Side-chain edits in a minibinder against a bacterial helix-hairpin-helix protein

The target is a bacterial helix-hairpin-helix domain-containing protein.

Target sequence: MKLSVVAPSDKHLAIRDFQRIPGVGRQIAEDLWALGYRSVEELRGQDPDSMYEKLCDQSHVIIDRCMLYVFRCAVYFASNSRHDPELLKWWRWKDRQKAANE

Starting binder sequence: SSEKEEMQAIARRILEIAPAELERELGPGEGQAEVDVSEDELYEILYEYENALKGLISAGKIEDEEKRAQIKALIEQIHEIFQ

Structure prediction before any mutation:
């Protein structure tokens, strides 16, 4: 049977890695795992709209739109080695017209 | 009124209705949080409040029917702001 001492699983490591992303807590990290991602690096170049649509399809519900904004921020985070502090705020990734007015 | 003022009003109403719930779920002082703060801080506050209160409702931990209905209505208002 399984050991009395258990090393962190691949999922546990991925969940911790995802939580480095601004606005991503335990639940959203679980959502990224459910989408098939295994590390922050794998978000590089991904399409946030497709991620959001896939998650809604998998869960059979229309998820709160802020999830889309968090996904936009997450892909930006993963795709750049340096970050504009304003673009690490998930609410800046709402409608482009609203973000531009700030 | 501005989006900031709308967010402040929602946060204040939540603090009036559910201070003990916020303190229990989010930590000491959270039931008495200051919400005359920046728009950026209000986004963070409402995001935290929405998640905490949804969790309590789904767990059946808000037993008062009137209070639960008031909280659900405020969650819907937060949802509208985040759209």
């Amino acid at each position: 049977m399984k050991l009395s001492v258990v090393a962190p699983s691949d999922k546990h490591l991925a969940i911790r890695d995802f939580q480095r992303i601004p606005g991503v807590g335990r639940q959203i990290a679980e959502d990224l795992w459910a989408l098939g991602y295994r590390s922050v690096e794998e978000l590089r170049g991904q399409d946030p709209d497709s991620m959001y649509e896939k998650l809604c399809d998998q869960s059979h519900v229309i998820i709160d739109r802020c999830m889309l904004y968090v996904f936009r921020c997450a892909v930006y985070f993963a795709s750049n080695s340096r970050h504009d502090p304003e673009l690490l705020k998930w609410w800046r990734w709402k409608d482009r017209q609203k973000a531009a007015n700030e | 009124s501005s989006e900031k003022e709308e967010m402040q009003a929602i946060a204040r109403r939540i603090l009036e209705i559910a201070p003990a719930e916020l303190e229990r779920e989010l930590g000491p002082g959270e039931g008495q949080a200051e919400v005359d703060v920046s728009e950026d801080e209000l986004y963070e506050i409402l995001y935290e409040y929405e998640n905490a209160l949804k969790g309590l409702i789904s767990a059946g931990k808000i037993e008062d029917e009137e209070k639960r209905a008031q909280i659900k209505a405020l969650i819907e208002q937060i949802h509208e702001i985040f759209q």

All structures and binding effects described here are computed predictions, not measurements.

Mutant 1. The edit p.Phe82Leu changes a residue in binder helix 4 that rests against target Cys66 and Trp90 and hydrogen bonds through its backbone to target Tyr69. In this variant, predicted recognition of the target is poorer than in the starting design, which is kept. No reliable binding mode emerges, so it is only an inference that leucine is too small to replace the ring.

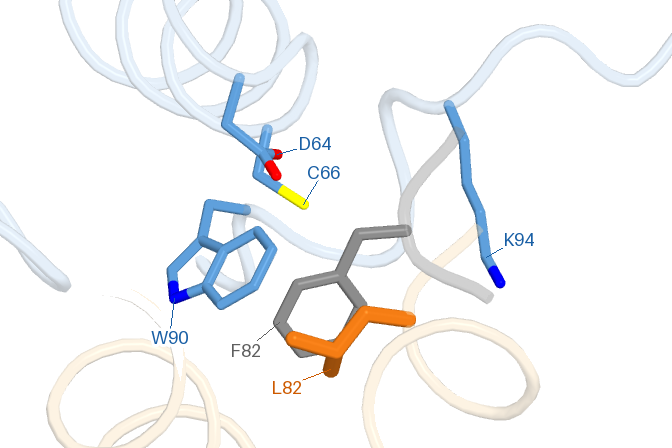
Close-up of p.Phe82Leu, with the old side chain in gray, the new one in orange, and target Asp64, Cys66, Trp90 and Lys94 in blue. In every panel, a dashed line is a polar contact in that particular model; only those that persist from model to model count as bonds in the text.

Mutant 2. The edit p.Asp40Phe replaces an aspartate in binder helix 3. On the target, this aspartate forms salt bridges with Lys89 and Arg92, lies against Lys89 and Trp91, hydrogen bonds to Trp91 and sits near the like-charged Glu86. If the edit is applied, binding is expected to fall sharply, so the starting design stays. The variant cannot be placed with confidence. A bulky, nonpolar ring probably leaves the target's charged groups without a partner.

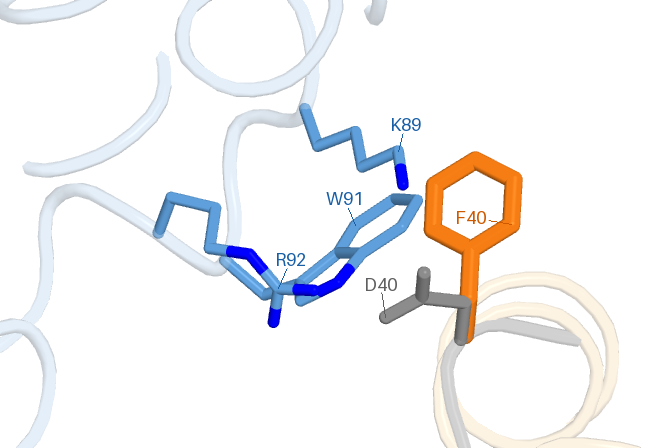
The p.Asp40Phe variant laid onto the earlier design's pose, beside target Lys89, Trp91 and Arg92.

Mutant 3. The edit p.Glu44Ala shortens a side chain in binder helix 3 that lies against target Trp91. Following this edit, predicted binding is greatly reduced relative to the starting design. The modelled complex is uncertain, but alanine may be too short to cover the indole ring as the methylene groups of glutamate can.

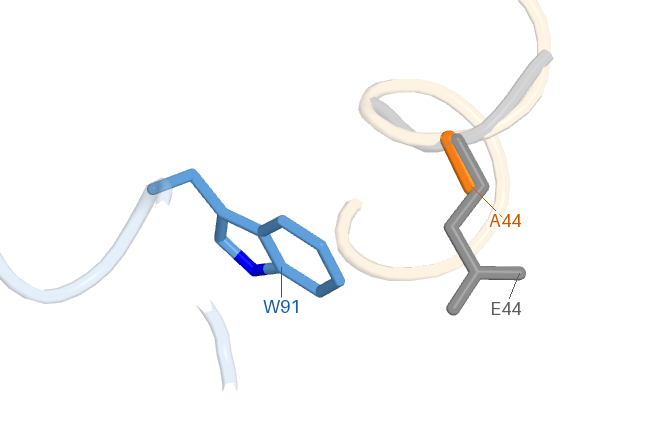
The p.Glu44Ala variant laid onto the earlier design's pose, beside target Trp91.

Mutant 4. The edit p.Glu50Arg reverses a charge in binder helix 3, where the glutamate sits close to the negatively charged target Asp64. In this variant, predicted recognition is better, and it becomes the best design so far. Arg50 forms a salt bridge with target Asp64, so the gain probably comes from exchanging repulsion for attraction.

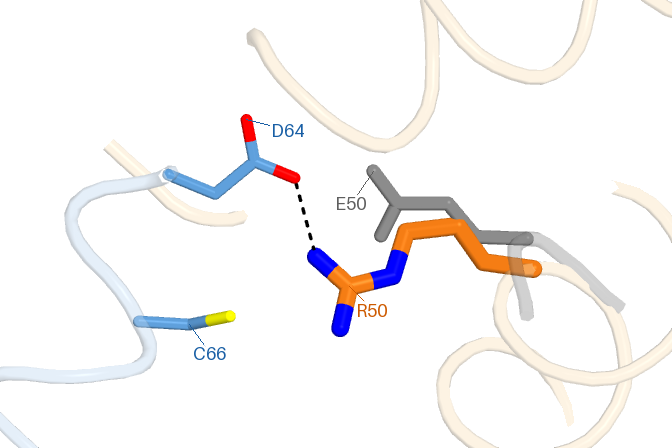
Close-up of p.Glu50Arg with target Asp64 and Cys66.

Mutant 5. The edit p.Tyr47Phe removes a hydroxyl group from binder helix 3. The tyrosine contacts target Gly23 and Trp90 and hydrogen bonds to the Gly23 backbone. If the edit is applied, binding is expected to go up, and Phe47 is carried forward with Arg50. The ring gives up the hydrogen bond but now touches target Ile28 and Val70 as well as Gly23 and Trp90, while binder Tyr43 gains contact with target Trp90. Without its hydroxyl, the ring seems to settle better into this largely nonpolar patch.

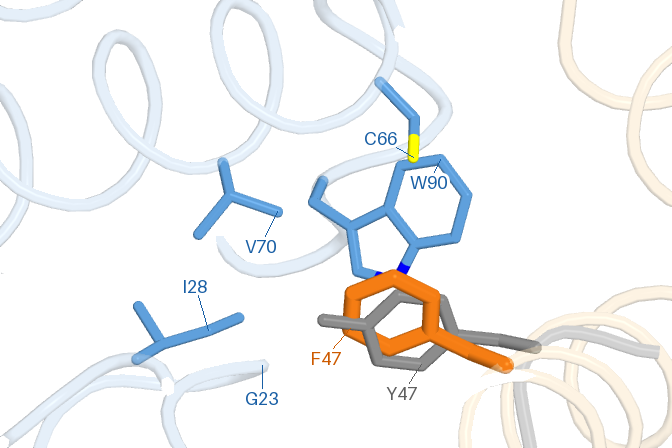
Close-up of p.Tyr47Phe with target Gly23, Ile28, Cys66, Val70 and Trp90.

Mutant 6. The edit p.Ile81Val trims a residue in binder helix 4 whose backbone hydrogen bonds to target Lys94. Following this edit, predicted binding is enhanced, and Val81 joins the best design so far. The backbone bond persists, and binder Tyr43 now leans on target Lys94. However, binder Arg50 loses its salt bridge to target Asp64, binder His79 its hydrogen bond to that aspartate, and binder Gln83 its backbone bond to target Tyr69. These mixed changes do not readily explain the gain.

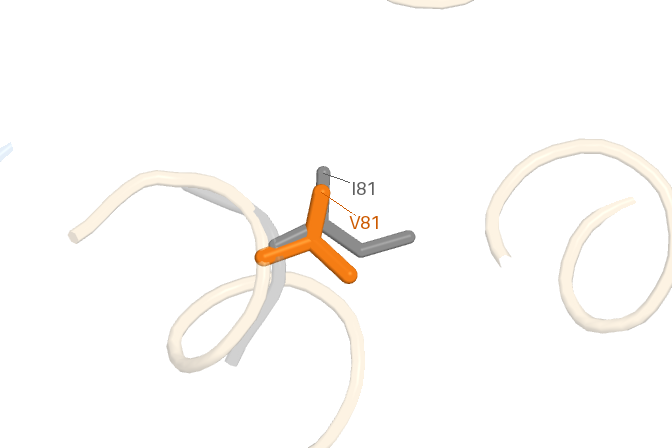
Close-up of p.Ile81Val, with no target residue near enough to be drawn.

Mutant 7. The edit p.Asp40Lys puts a positive charge where the binder's aspartate pairs with target Lys89 and Arg92 and hydrogen bonds to target Trp91. In this variant, predicted recognition is far poorer than in the best design so far. No dependable pose is found. Lysine is probably repelled by the target's basic side chains, outweighing any attraction to target Glu86.

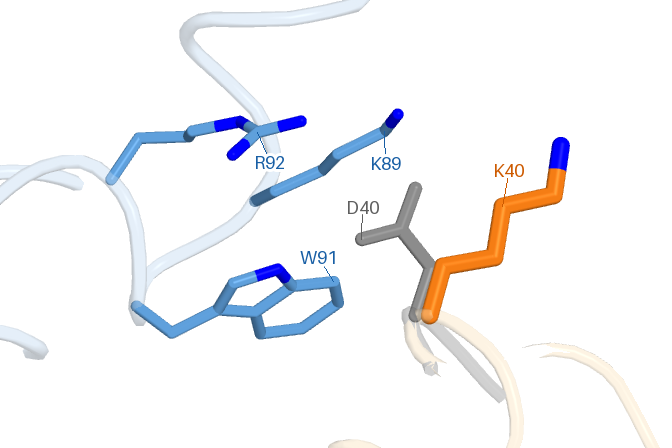
The p.Asp40Lys variant laid onto the earlier design's pose, beside target Lys89, Trp91 and Arg92.

Mutant 8. The edit p.Tyr43Met replaces a tyrosine in binder helix 3 that lies against target Trp90, Trp91 and Lys94 and hydrogen bonds to that lysine. If the edit is applied, binding is expected to drop steeply, so Tyr43 stays. Methionine still touches the tryptophans but loses target Lys94, as does the backbone of binder Val81. The position appears to need both an aromatic face and a polar tip.

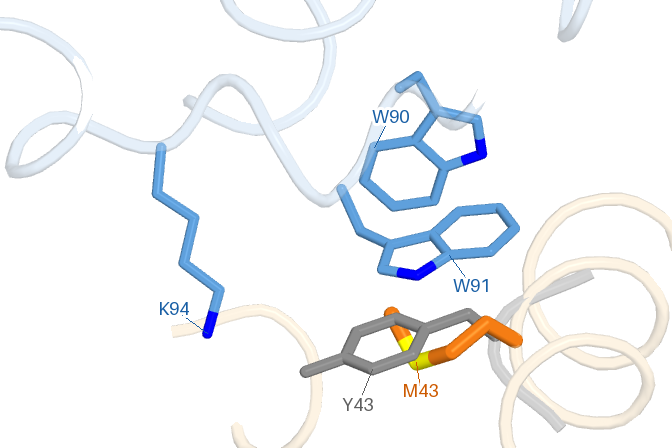
Close-up of p.Tyr43Met with target Trp90, Trp91 and Lys94.

Mutant 9. The edit p.Phe82Met substitutes a flexible chain for the binder ring that sits against target Cys66 and Trp90. Following this edit, predicted binding is reduced, and Phe82 is retained. Methionine reaches the same residues, but binder Phe47 loses contact with target Gly23, and binder Val81 loses its backbone bond to target Lys94. The rigid ring may help to hold the surrounding interface in place.

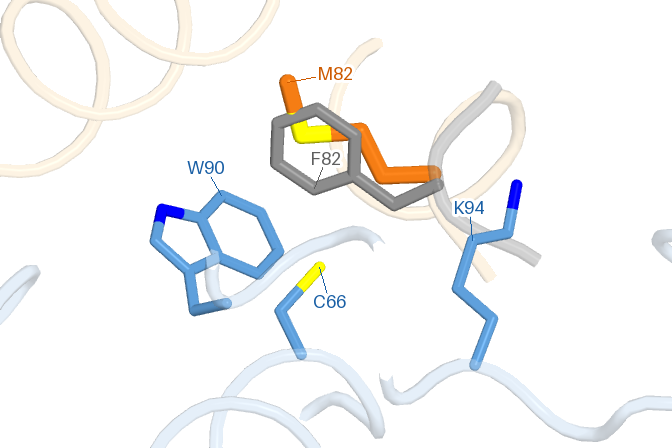
Close-up of p.Phe82Met with target Cys66, Trp90 and Lys94.

Mutant 10. The edit p.Asn51Val alters a residue in binder helix 3 that only grazes target Ile28. In this variant, predicted recognition is far poorer, and Asn51 stays. Valine makes no consistent target contact. The polar contacts lost in mutant 6 return, but binder Tyr43 no longer rests on target Lys94, and binder Phe47 parts from target Gly23 and Val70. The cause is unclear, although a β-branched residue, less favorable in a helix, might disturb the seating of these rings.

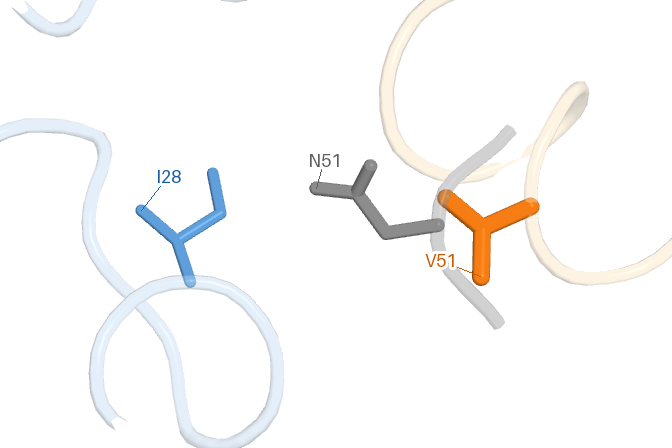
Close-up of p.Asn51Val with target Ile28.

Mutant 11. The edit p.Phe82Ile places a β-branched side chain where the binder's ring meets target Cys66 and Trp90. If the edit is applied, binding is expected to fall far below that of the best design so far. Ile82 keeps those contacts and adds a backbone hydrogen bond to target Lys94, while binder Val81 loses its own. Binder Phe47 trades target Gly23 for Cys66. As with leucine and methionine, hydrophobicity alone seems unable to replace a flat ring.

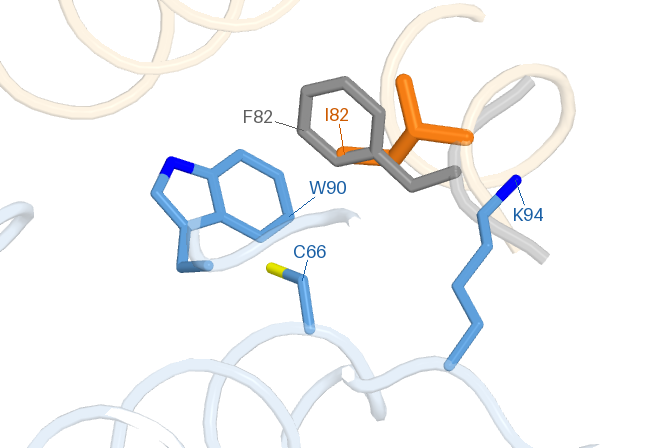
Close-up of p.Phe82Ile with target Cys66, Trp90 and Lys94.

Mutant 12. The edit p.Phe47Val shrinks the binder side chain that spans target Gly23, Ile28, Val70 and Trp90. Following this edit, predicted binding is greatly reduced, and Phe47 is kept. Valine touches only target Trp90 and is presumably too short to reach the rest of the patch.

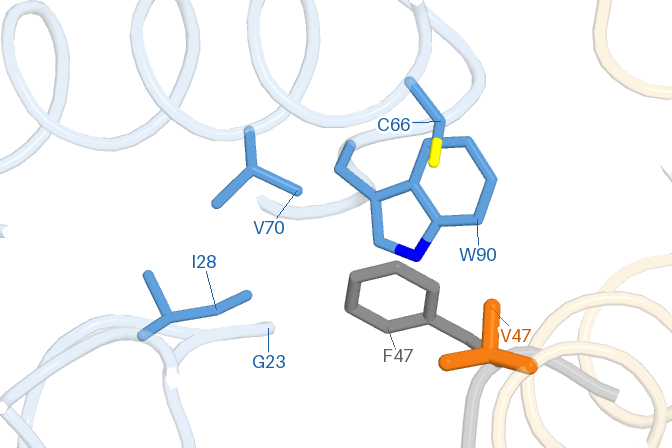
Close-up of p.Phe47Val with target Gly23, Ile28, Cys66, Val70 and Trp90.

Mutant 13. The edit p.Asp40Asn preserves the size of the binder side chain but removes the charge that pairs with target Lys89 and Arg92. In this variant, predicted recognition is poorer, so Asp40 stays. Asparagine still lies against target Lys89 and Trp91 and hydrogen bonds to Trp91 and Arg92, but the salt bridges are gone. Because the shape hardly changes, the result suggests that the charge itself contributes.

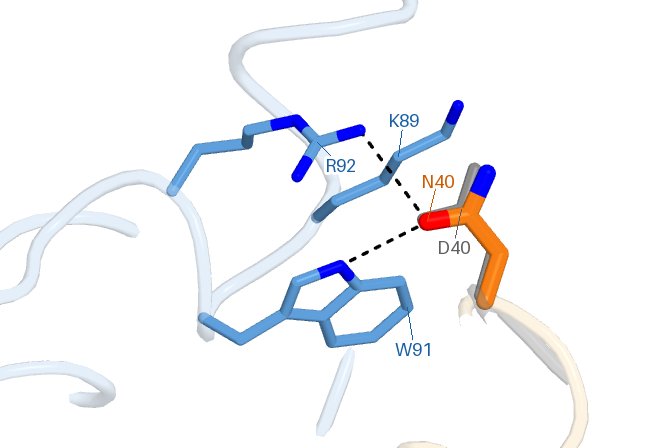
Close-up of p.Asp40Asn with target Lys89, Trp91 and Arg92.

Mutant 14. The edit p.Asp40Gln both neutralizes and lengthens the binder side chain held among target Lys89, Trp91 and Arg92. If the edit is applied to the best design so far, binding is expected to go down sharply. No trustworthy arrangement of the complex results. Since the equally neutral asparagine costs less, the extra methylene group probably spoils the fit.

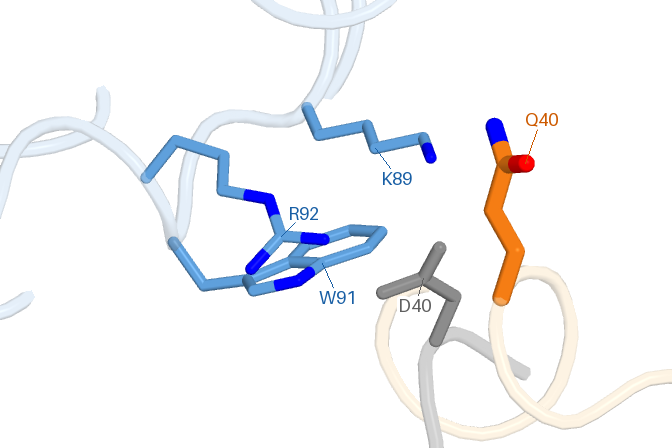
The p.Asp40Gln edit in close-up, with target Lys89, Trp91 and Arg92.

Mutant 15. The edit p.Phe47His introduces a smaller, polar ring where the binder contacts target Gly23, Ile28, Val70 and Trp90. Following this edit, predicted binding is much reduced, and Phe47 remains. Like the original tyrosine, histidine touches target Gly23 and Trp90 and hydrogen bonds to the Gly23 backbone, but misses Ile28 and Val70. Binder Arg50 and His79 regain polar contacts with target Asp64, while binder Tyr43 stops resting on target Lys94. The added polar bonds apparently cannot repay the lost nonpolar contact.

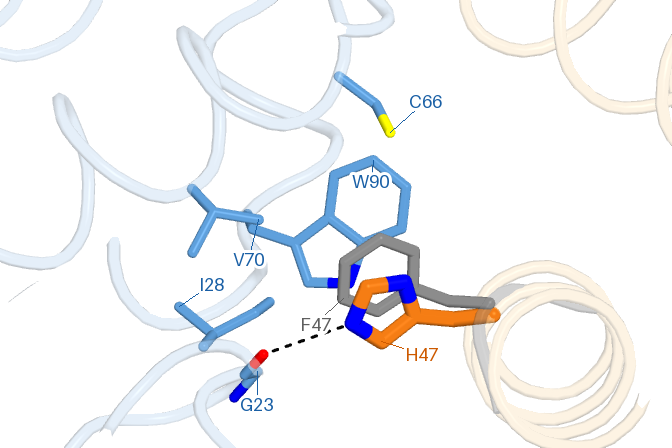
Close-up of p.Phe47His with target Gly23, Ile28, Cys66, Val70 and Trp90.

Mutant 16. The edit p.Arg50Tyr replaces a binder arginine that by now only brushes target Asp64, Cys66 and Met67. In this variant, predicted recognition is poorer, and Arg50 is retained. Tyrosine lies against target Asp64 and hydrogen bonds to it. Binder His79 exchanges its packing against that aspartate for a hydrogen bond, and binder Phe47 loses target Gly23. A positive charge near Asp64 may help even without a steady salt bridge.

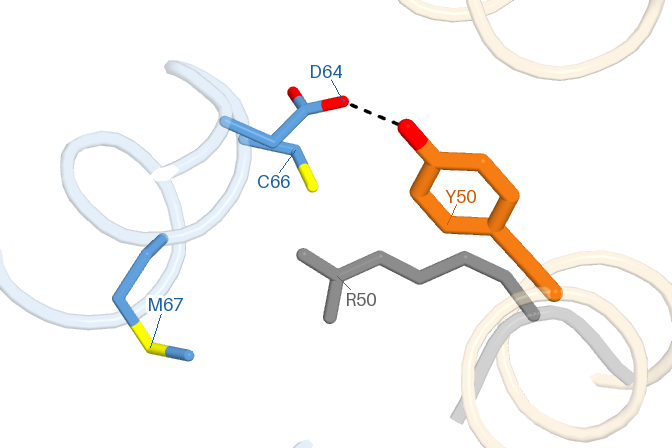
Close-up of p.Arg50Tyr with target Asp64, Cys66 and Met67.

Mutant 17. The edit p.Tyr43Glu puts a carboxylate in place of the binder ring that contacts target Trp90, Trp91 and Lys94. If the edit is applied, binding is expected to decline greatly, so Tyr43 stays. The modelled pose is too uncertain to assign contacts. Glutamate could in principle pair with target Lys94, but it probably covers the tryptophans poorly.

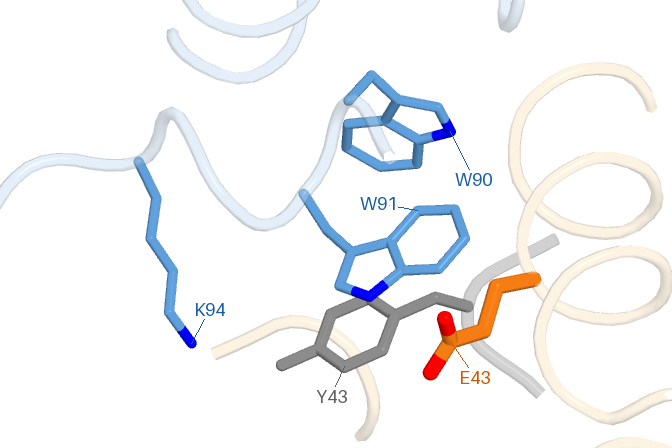
Close-up of p.Tyr43Glu with target Trp90, Trp91 and Lys94.

Mutant 18. The edit p.Phe47Ile sets a branched aliphatic group where the binder's ring covers target Gly23, Ile28, Val70 and Trp90. Following this edit, predicted binding is greatly reduced relative to the best design so far. Isoleucine reaches only target Cys66 and Trp90, and binder Tyr43 loses its hold on target Lys94. Binder Asp40 is no longer close to target Glu86, but that relief seems too small to offset the loss of the ring's reach.

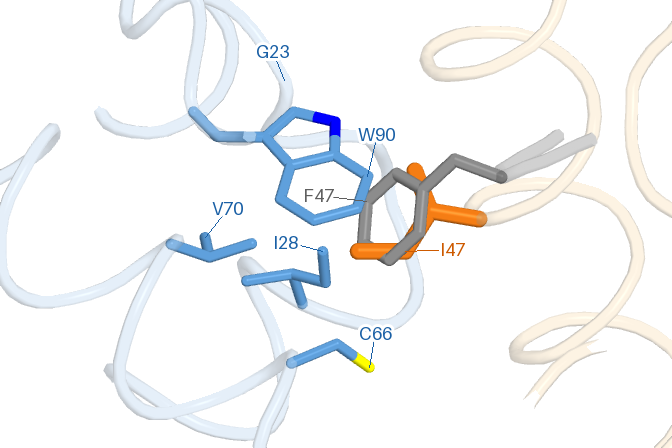
Close-up of p.Phe47Ile with target Gly23, Ile28, Cys66, Val70 and Trp90.

The best design overall is mutant 6, which carries p.Tyr47Phe, p.Glu50Arg and p.Ile81Val. It is predicted to bind far better than the starting design, and its interface is modelled with confidence.

Final binder sequence: SSEKEEMQAIARRILEIAPAELERELGPGEGQAEVDVSEDELYEILFEYRNALKGLISAGKIEDEEKRAQIKALIEQIHEVFQ

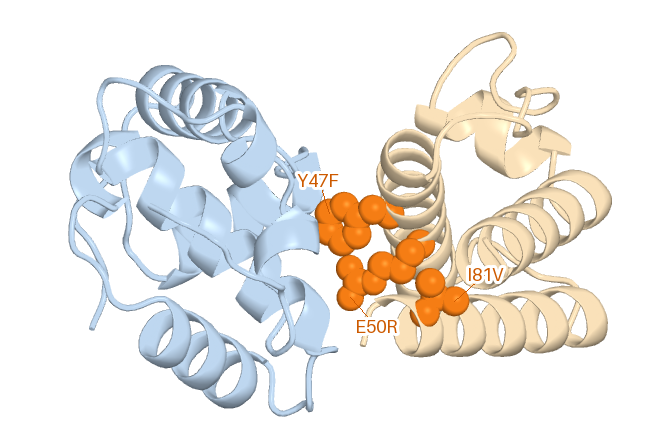
The whole final complex, with the target in pale blue, the binder in pale orange and the side chains that differ from the start as orange spheres.

Against this target, the predictions favor an interface carried by binder positions 40, 43, 44 and 47 in helix 3 and position 82 in helix 4. Aromatic rings gather around target Trp90: phenylalanine at 47 also reaches target Ile28 and Val70, phenylalanine at 82 meets target Cys66, and tyrosine at 43 extends to target Trp91 and Lys94. Beside them, a short, negative aspartate at 40 suits target Lys89 and Arg92, and glutamate at 44 covers target Trp91. At the margins, the predictions prefer arginine at 50 near target Asp64 and, for less evident reasons, asparagine at 51 and valine at 81.

The predictions disfavor aliphatic replacements for the binder's interface rings, a polar ring at 47, an acid at 43 or 50, alanine at 44, and a neutral, longer or positive side chain at 40. They also give no support to gaining hydrogen bonds at the expense of aromatic packing.